# Minibinder design against an Asgard group PRC-barrel domain-containing protein

Target sequence: MSKVTPDMLKNKEVFDSTGVKVGKIHDVVREQYKRISADFLEVQLIKRVNLGPKIIVKVRTRDAELMEDGSVKVKFTKDELKTMLKEQELQKHPPTI

Starting binder sequence: MKREISKSEVEKLLSPKKLKKLEKFFKNAEKIAKKLGVSVFDYIEFEKNGKRYRLEARLNEELSASGKGGNVLDPSFILEEIPKNQ

The two are predicted to dock like this:
Amino acid sequence: MSKVTPDMLKNKEVFDSTGVKVGKIHDVVREQYKRISADFLEVQLIKRVNLGPKIIVKVRTRDAELMEDGSVKVKFTKDELKTMLKEQELQKHPPTI
Amino acid sequence: MKREISKSEVEKLLSPKKLKKLEKFFKNAEKIAKKLGVSVFDYIEFEKNGKRYRLEARLNEELSASGKGGNVLDPSFILEEIPKNQ
């Protein structure tokens, strides 16, 4: 099997670069601009309390690997994922002048 | 009415001029995809047998299922018949 579809990835467990479980795949999204597109894994991070909104960090598919057991490993540590989350939230709400 | 077609089918459908354009597209797309880690695509429109078509040529950057951790660059072609007044 040489191709991986979004439906095959949904709800798969996600591990960080050190092997720590950090969450699961929520969805796969494609961002497109003109003639270029990039695919992202929406990684739903584990919450200490199962209340409130889902915490989603986007990880490029190029920065992830599908493991033989069906789980996904990303090339970032848990702390790096938290930093990426903060950066992605700033892009949604950029500071105004 | 989109369907995926093979490279050999594309070579039967396109004129030599459009095939050369396609070759140039993939040469440039490979450079962009390798450098930026993105998929790259373009469209070619043509007429055949009184019908109008749009061909999407795409160089896909995909997650590998092999467990090797490498990017896979995979060409694909999607053919769509379109109305003549588009």

All structures and effects on binding here came from computational prediction, and none was measured.

## Step 1: L63→P

The binder was modified through L63→P, and its predicted affinity fell. Neither version had a reliable pose on the target, so no contact explained the drop. Proline lacks a backbone NH and generally suits a strand position like this one poorly.

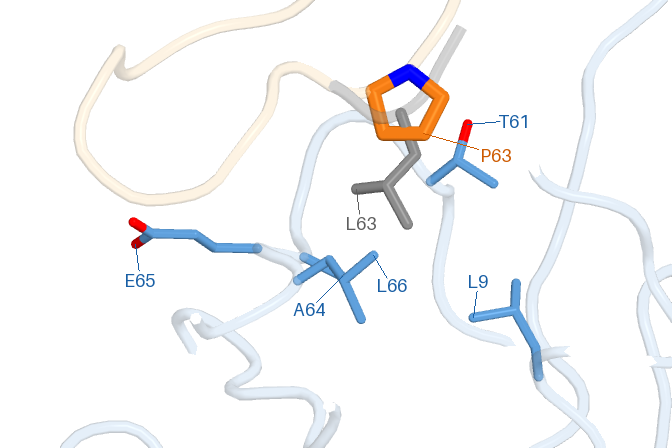
L63→P near target L9, T61 and L66, with the old side chain gray, the new one orange and target residues blue. Here and below, any dashes link polar atoms that lie close in one sampled model; some don't hold up in repeat predictions, and the text doesn't count them.

## Step 2: E4→L/L63→Y

Under E4→L/L63→Y, modelled affinity went down. The pair removed a charge from the binder's first strand and put an aromatic ring on its third. The pose stayed uncertain, and neither change could be blamed individually.

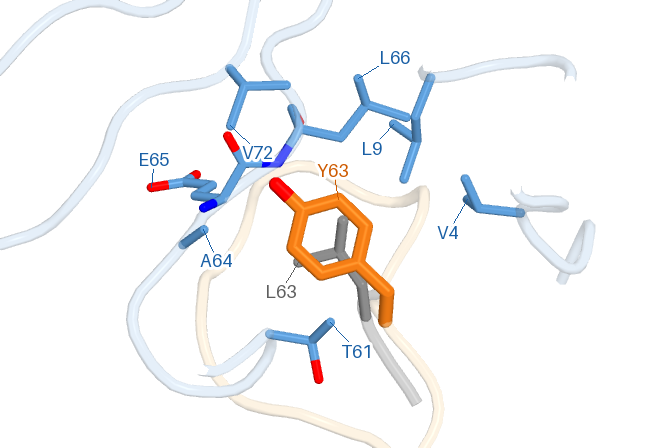
L63→Y near target V4, L9, T61 and L66.

## Step 3: L36→Y

L36→Y left predicted binding about unchanged. The larger side chain on the binder's second helix did not settle the pose, and the starting sequence remained the working design.

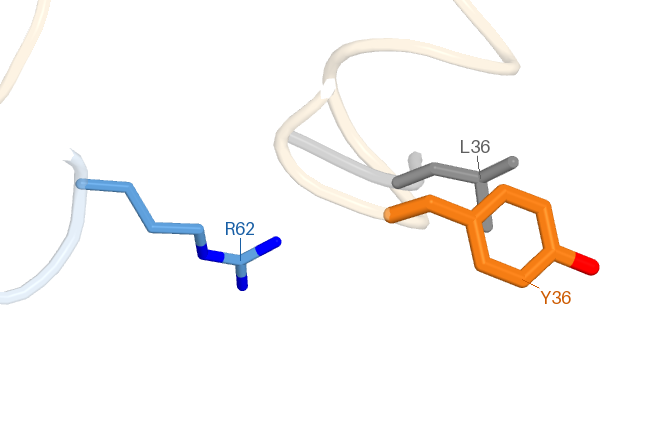
L36→Y near target R62.

## Step 4: V38→I

After V38→I, the binder was expected to hold the target more loosely than the working design did. This loop residue grew by just one carbon, and with neither version reliably placed, the cause was unclear.

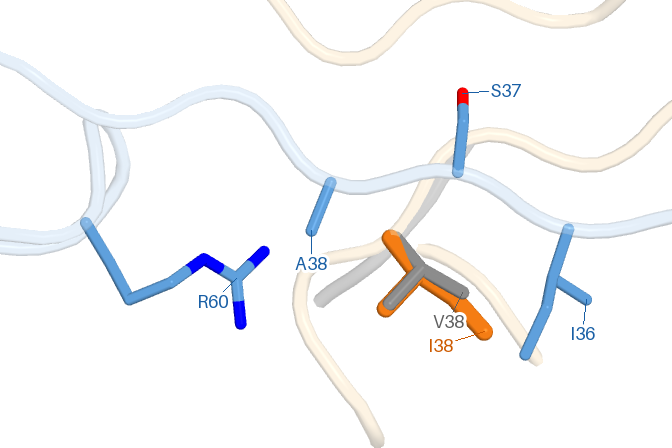
V38→I near target I36, S37, A38 and R60.

## Step 5: F41→D

Computed affinity after F41→D was reduced. A small acid replaced an aromatic ring on the binder's second strand. It may have offered less packing surface, but there were no dependable contacts to confirm that.

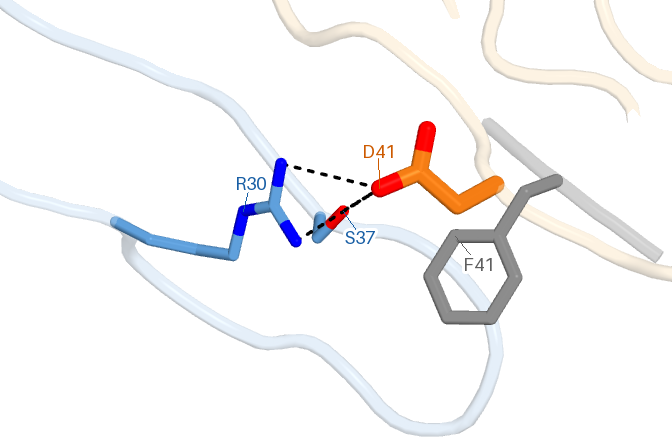
F41→D near target R30 and S37, with the old binder laid onto the new pose.

## Step 6: E62→Q

With E62→Q made on the binder's third strand, predicted affinity held steady. The neutral glutamine grazed target K3, whereas the glutamate version had no settled pose. The change was not kept.

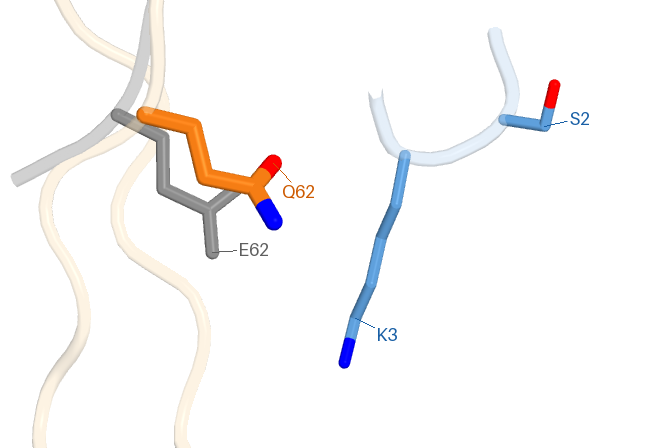
E62→Q near target S2 and K3.

## Step 7: L36→I/F41→L

Under L36→I/F41→L, expected affinity declined. Both positions stayed hydrophobic, though the binder's second helix gained a β-branched residue and its second strand lost a ring. The pose was too uncertain to explain the result.

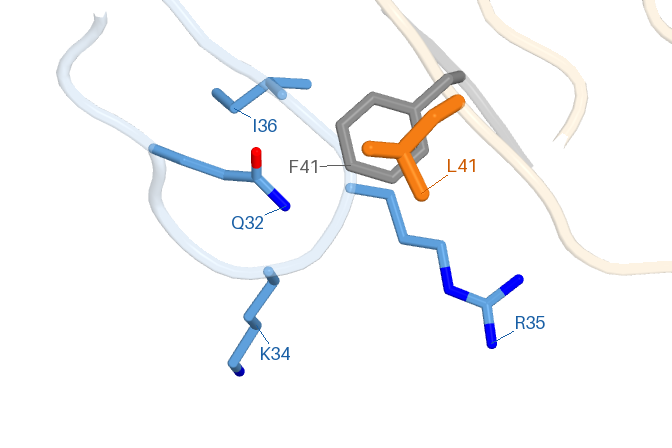
F41→L near target Q32, K34, R35 and I36.

## Step 8: E62→Y

E62→Y strengthened predicted binding. The binder now had a defined pose, with Y62 resting against K3 in the target's N-terminal loop. An aromatic ring can lie along a lysine's aliphatic stem, and since glutamine had not helped, that surface probably mattered more than removing the charge. This variant became the working design.

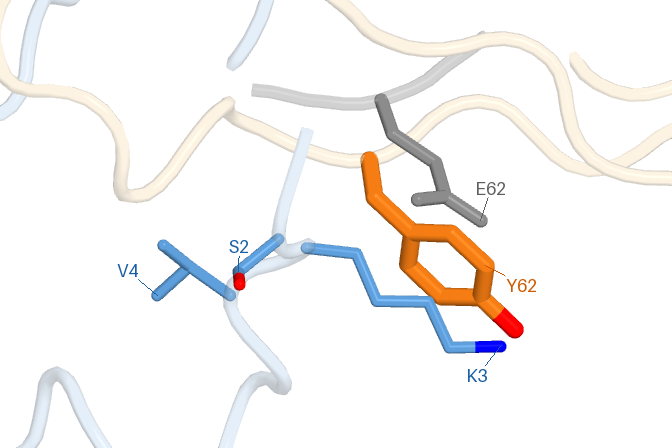
E62→Y near target S2, K3 and V4.

## Step 9: F41→M/S66→G

After F41→M/S66→G, the modelled hold on the target was about as tight as the working design's. Binder F41 had packed against target Q32 and R35 and paired its backbone with R35. Methionine kept the R35 contacts but lost Q32. In a binder loop, G66 brushed target L66, where serine had made no lasting contact. The pair was not adopted.

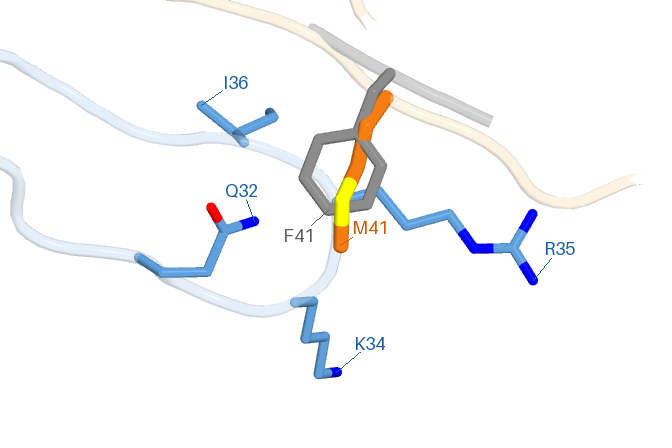
F41→M near target Q32, K34, R35 and I36.

## Step 10: R58→K/Y62→D

Predicted affinity after R58→K/Y62→D was sharply reduced. Binder R58 had hydrogen-bonded to target S37, despite lying near the like-charged target R30, and binder Y62 had rested on target K3. The variant had no reliable pose. Losing the ring was a plausible cause, but the lysine could also have contributed.

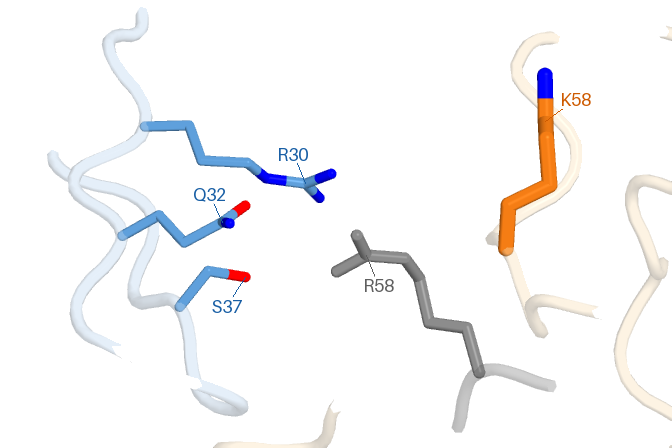
R58→K near target R30, Q32 and S37, with the variant laid onto the earlier design's pose.

## Step 11: F41→Y

The binder was altered by F41→Y, and its computed affinity fell. The phenylalanine had lain against target Q32 and R35, but with tyrosine the complex could not be placed with confidence. The contacts did not reveal why one added hydroxyl had this effect.

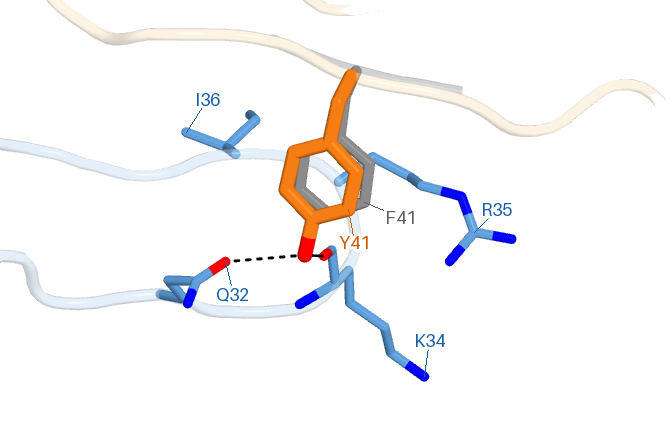
F41→Y near target Q32, K34, R35 and I36.

## Step 12: S39→N

Under S39→N, predicted affinity went up. Binder S39, on the second strand, had bonded to target S37 only backbone to backbone. Asparagine kept that pairing and added hydrogen bonds to the backbone and side chain of S37 and to target D39. Its longer amide, both donor and acceptor, apparently suited this polar strand, even though binder R58 lost its bond to S37. The change was carried forward.

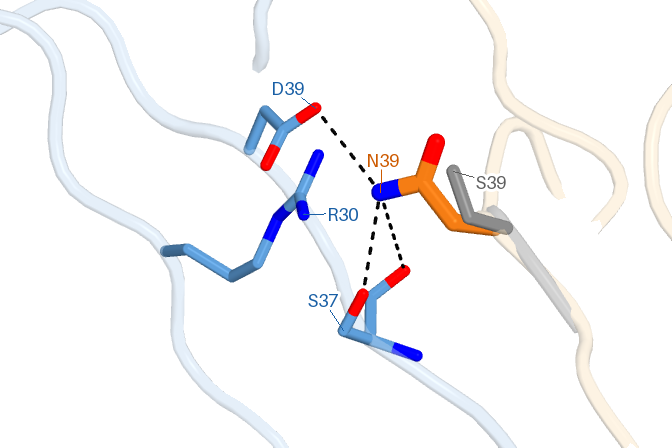
S39→N near target R30, S37 and D39.

## Step 13: A65→L

A65→L weakened modelled binding. In its binder loop, A65 had nestled against target S2 and paired backbones with it. Leucine packed against target L66 instead, and binder S66 formed a backbone bond to that same residue. The bulkier side chain seemed to shift the loop off the target's N terminus, at a cost the new contacts did not repay.

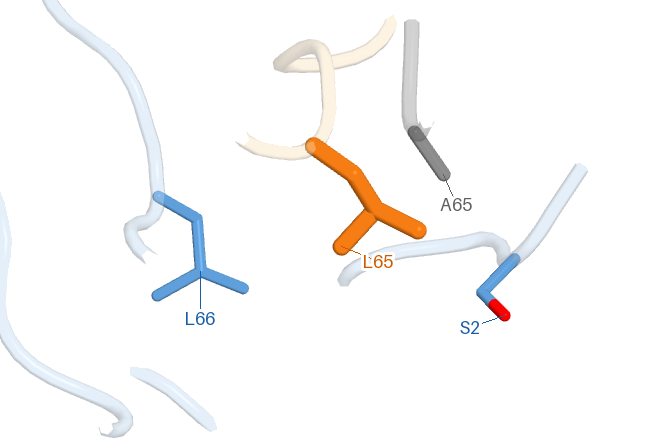
A65→L near target S2 and L66, with the old binder laid onto the new pose.

## Step 14: N39→P/F41→M

After N39→P/F41→M, the binder was predicted to hold the target far more loosely than the working design did. N39 had bonded to target S37 and D39, and F41 had packed against target Q32, K34 and R35; now no clear pose remained. Proline, lacking both the side-chain amide and the backbone NH, was the likelier culprit, since methionine had been tolerated in step 9. Neither was tested alone.

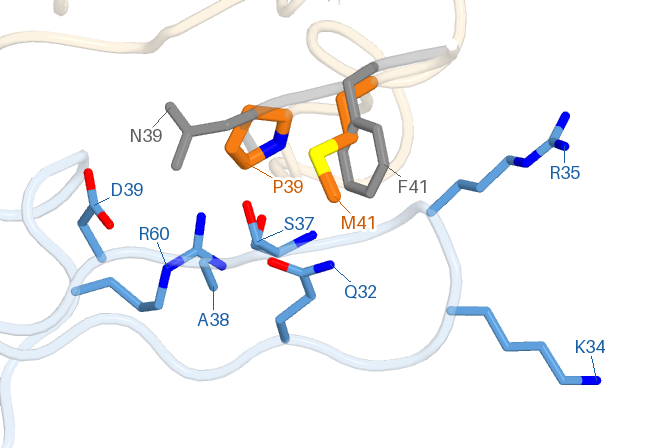
N39→P/F41→M near target Q32, R35, S37 and D39.

## Step 15: V38→T

Expected affinity after V38→T was greatly reduced. Binder V38 had packed against target I36, and with threonine the pose became uncertain. The two residues are similar in shape, so placing a hydroxyl against a hydrophobic partner was the probable problem.

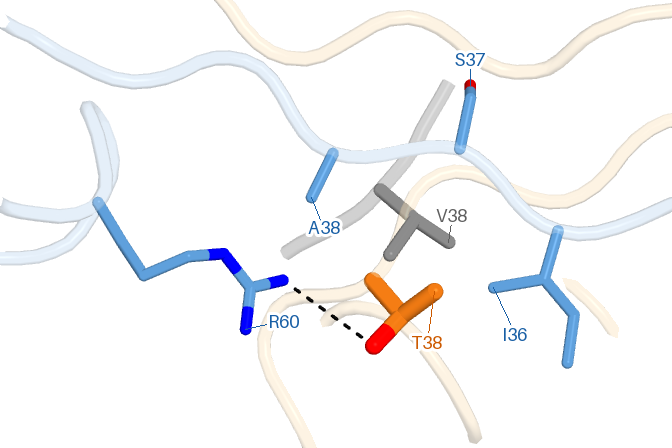
V38→T near target I36, S37, A38 and R60.

## Step 16: F41→Y

The binder was again modified through F41→Y, and its predicted affinity rose. Tyrosine kept the backbone bond to target R35 and the packing against Q32 and R35. It gave up target K34 but reached I36 and S37, and hydrogen-bonded to R30 and S37. Binder Y43 lost its contact with R35.

Only S39→N distinguished this background from that of step 11, so N39 may have held the strand where the hydroxyl could find partners. The variant became the working design.

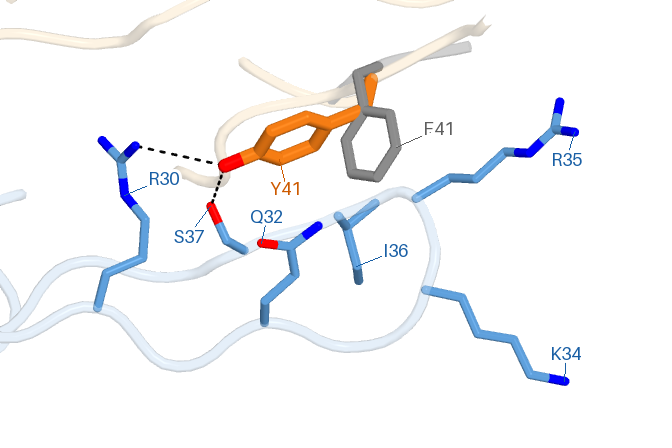
F41→Y near target R30, Q32, R35, I36 and S37.

## Step 17: V40→E/V72→S

Under V40→E/V72→S, computed affinity dropped steeply, and the pose was no longer dependable. Binder V40 had only skimmed target R35 and I36, and binder V72 target S2, so lost contacts hardly explained the size of the effect. Replacing these strand-favoring valines with polar residues may have unsettled the binder's own sheet.

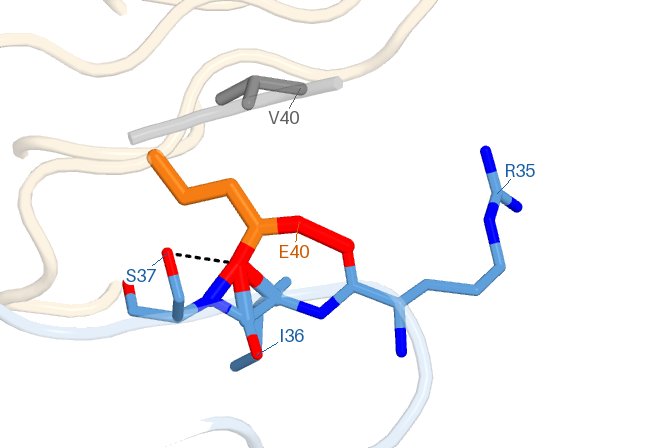
V40→E near target R35, I36 and S37.

## Step 18: L63→M

L63→M left predicted binding essentially unchanged. Both binder residues paired backbones with target V4 and packed against V4 and T61. Methionine traded target L9 for A64, E65 and L66, apparently an even exchange. Leucine was retained.

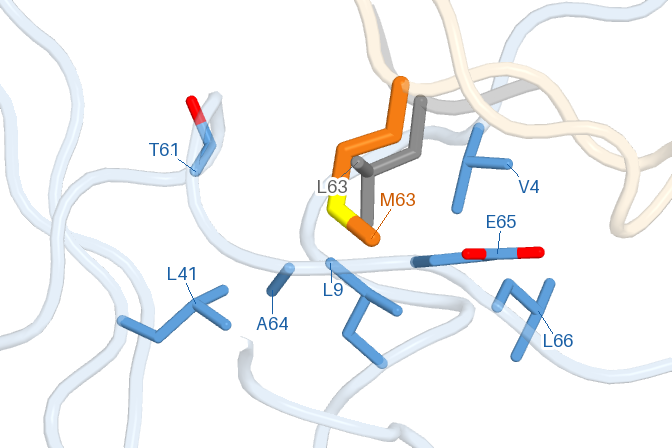
L63→M near target V4, L9, T61, A64, E65 and L66.

## Step 19: D42→E/E61→W

After D42→E/E61→W, the binder was expected to hold the target far more tightly than the working design did. Binder E42 preserved the salt bridge that aspartate had made with target R35. Binder E61 had only grazed target D39, a fellow acid, whereas tryptophan packed against target T61 and R62. The backbone of binder K34 lost a hydrogen bond to R62.

The broad indole lying against an arginine offered a plausible explanation, but the changes were not tested separately. Both were kept.

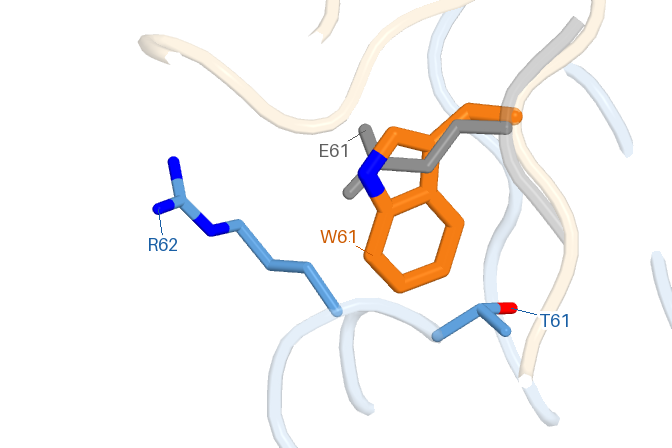
E61→W near target T61 and R62.

## The final design

Step 19 gave the best design overall. It carried S39→N/F41→Y/D42→E/E61→W/E62→Y, had a confidently modelled interface and was predicted to bind far better than the start.

Final binder sequence: MKREISKSEVEKLLSPKKLKKLEKFFKNAEKIAKKLGVNVYEYIEFEKNGKRYRLEARLNWYLSASGKGGNVLDPSFILEEIPKNQ

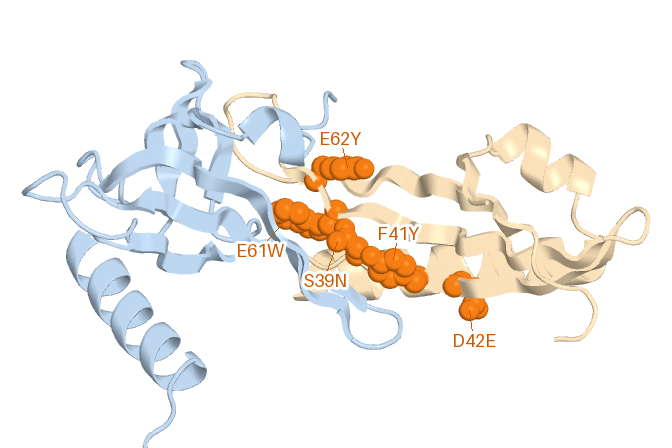
The whole final complex, with the target pale blue, the binder pale orange and the side chains that differ from the start as orange spheres.

## What this target wanted from a binder

The predictions favored backbone pairing along two stretches of the target. At the first, binder N39 and Y41 paired with target S37 and R35. Asparagine at 39 added bonds to target S37 and D39, while tyrosine at 41 helped only once N39 was present. Valine was preferred at 38, and an acid at 42 met target R35.

At the target's N terminus, binder L63 and A65 paired with V4 and S2. The predictions favored leucine or methionine at 63, a small residue at 65, and an aromatic ring at 62, which lay along target K3 to P6. Binder V72 packed against target M1 and K3, and binder D74 formed a salt bridge with K3. Nearby, tryptophan at 61, introduced together with E42, covered target T61 and R62, and the backbone of binder residues 35 to 37 bonded to target R60 and R62.

The predictions disfavored proline in the pairing strands, threonine or isoleucine at 38, aspartate at 41, leucine at 65, and the paired changes R58→K/Y62→D and V40→E/V72→S. Although the site was rich in basic residues, no variant that introduced an acid in place of an uncharged residue fared well. Aromatic packing and well-placed hydrogen bonds appeared to serve it better.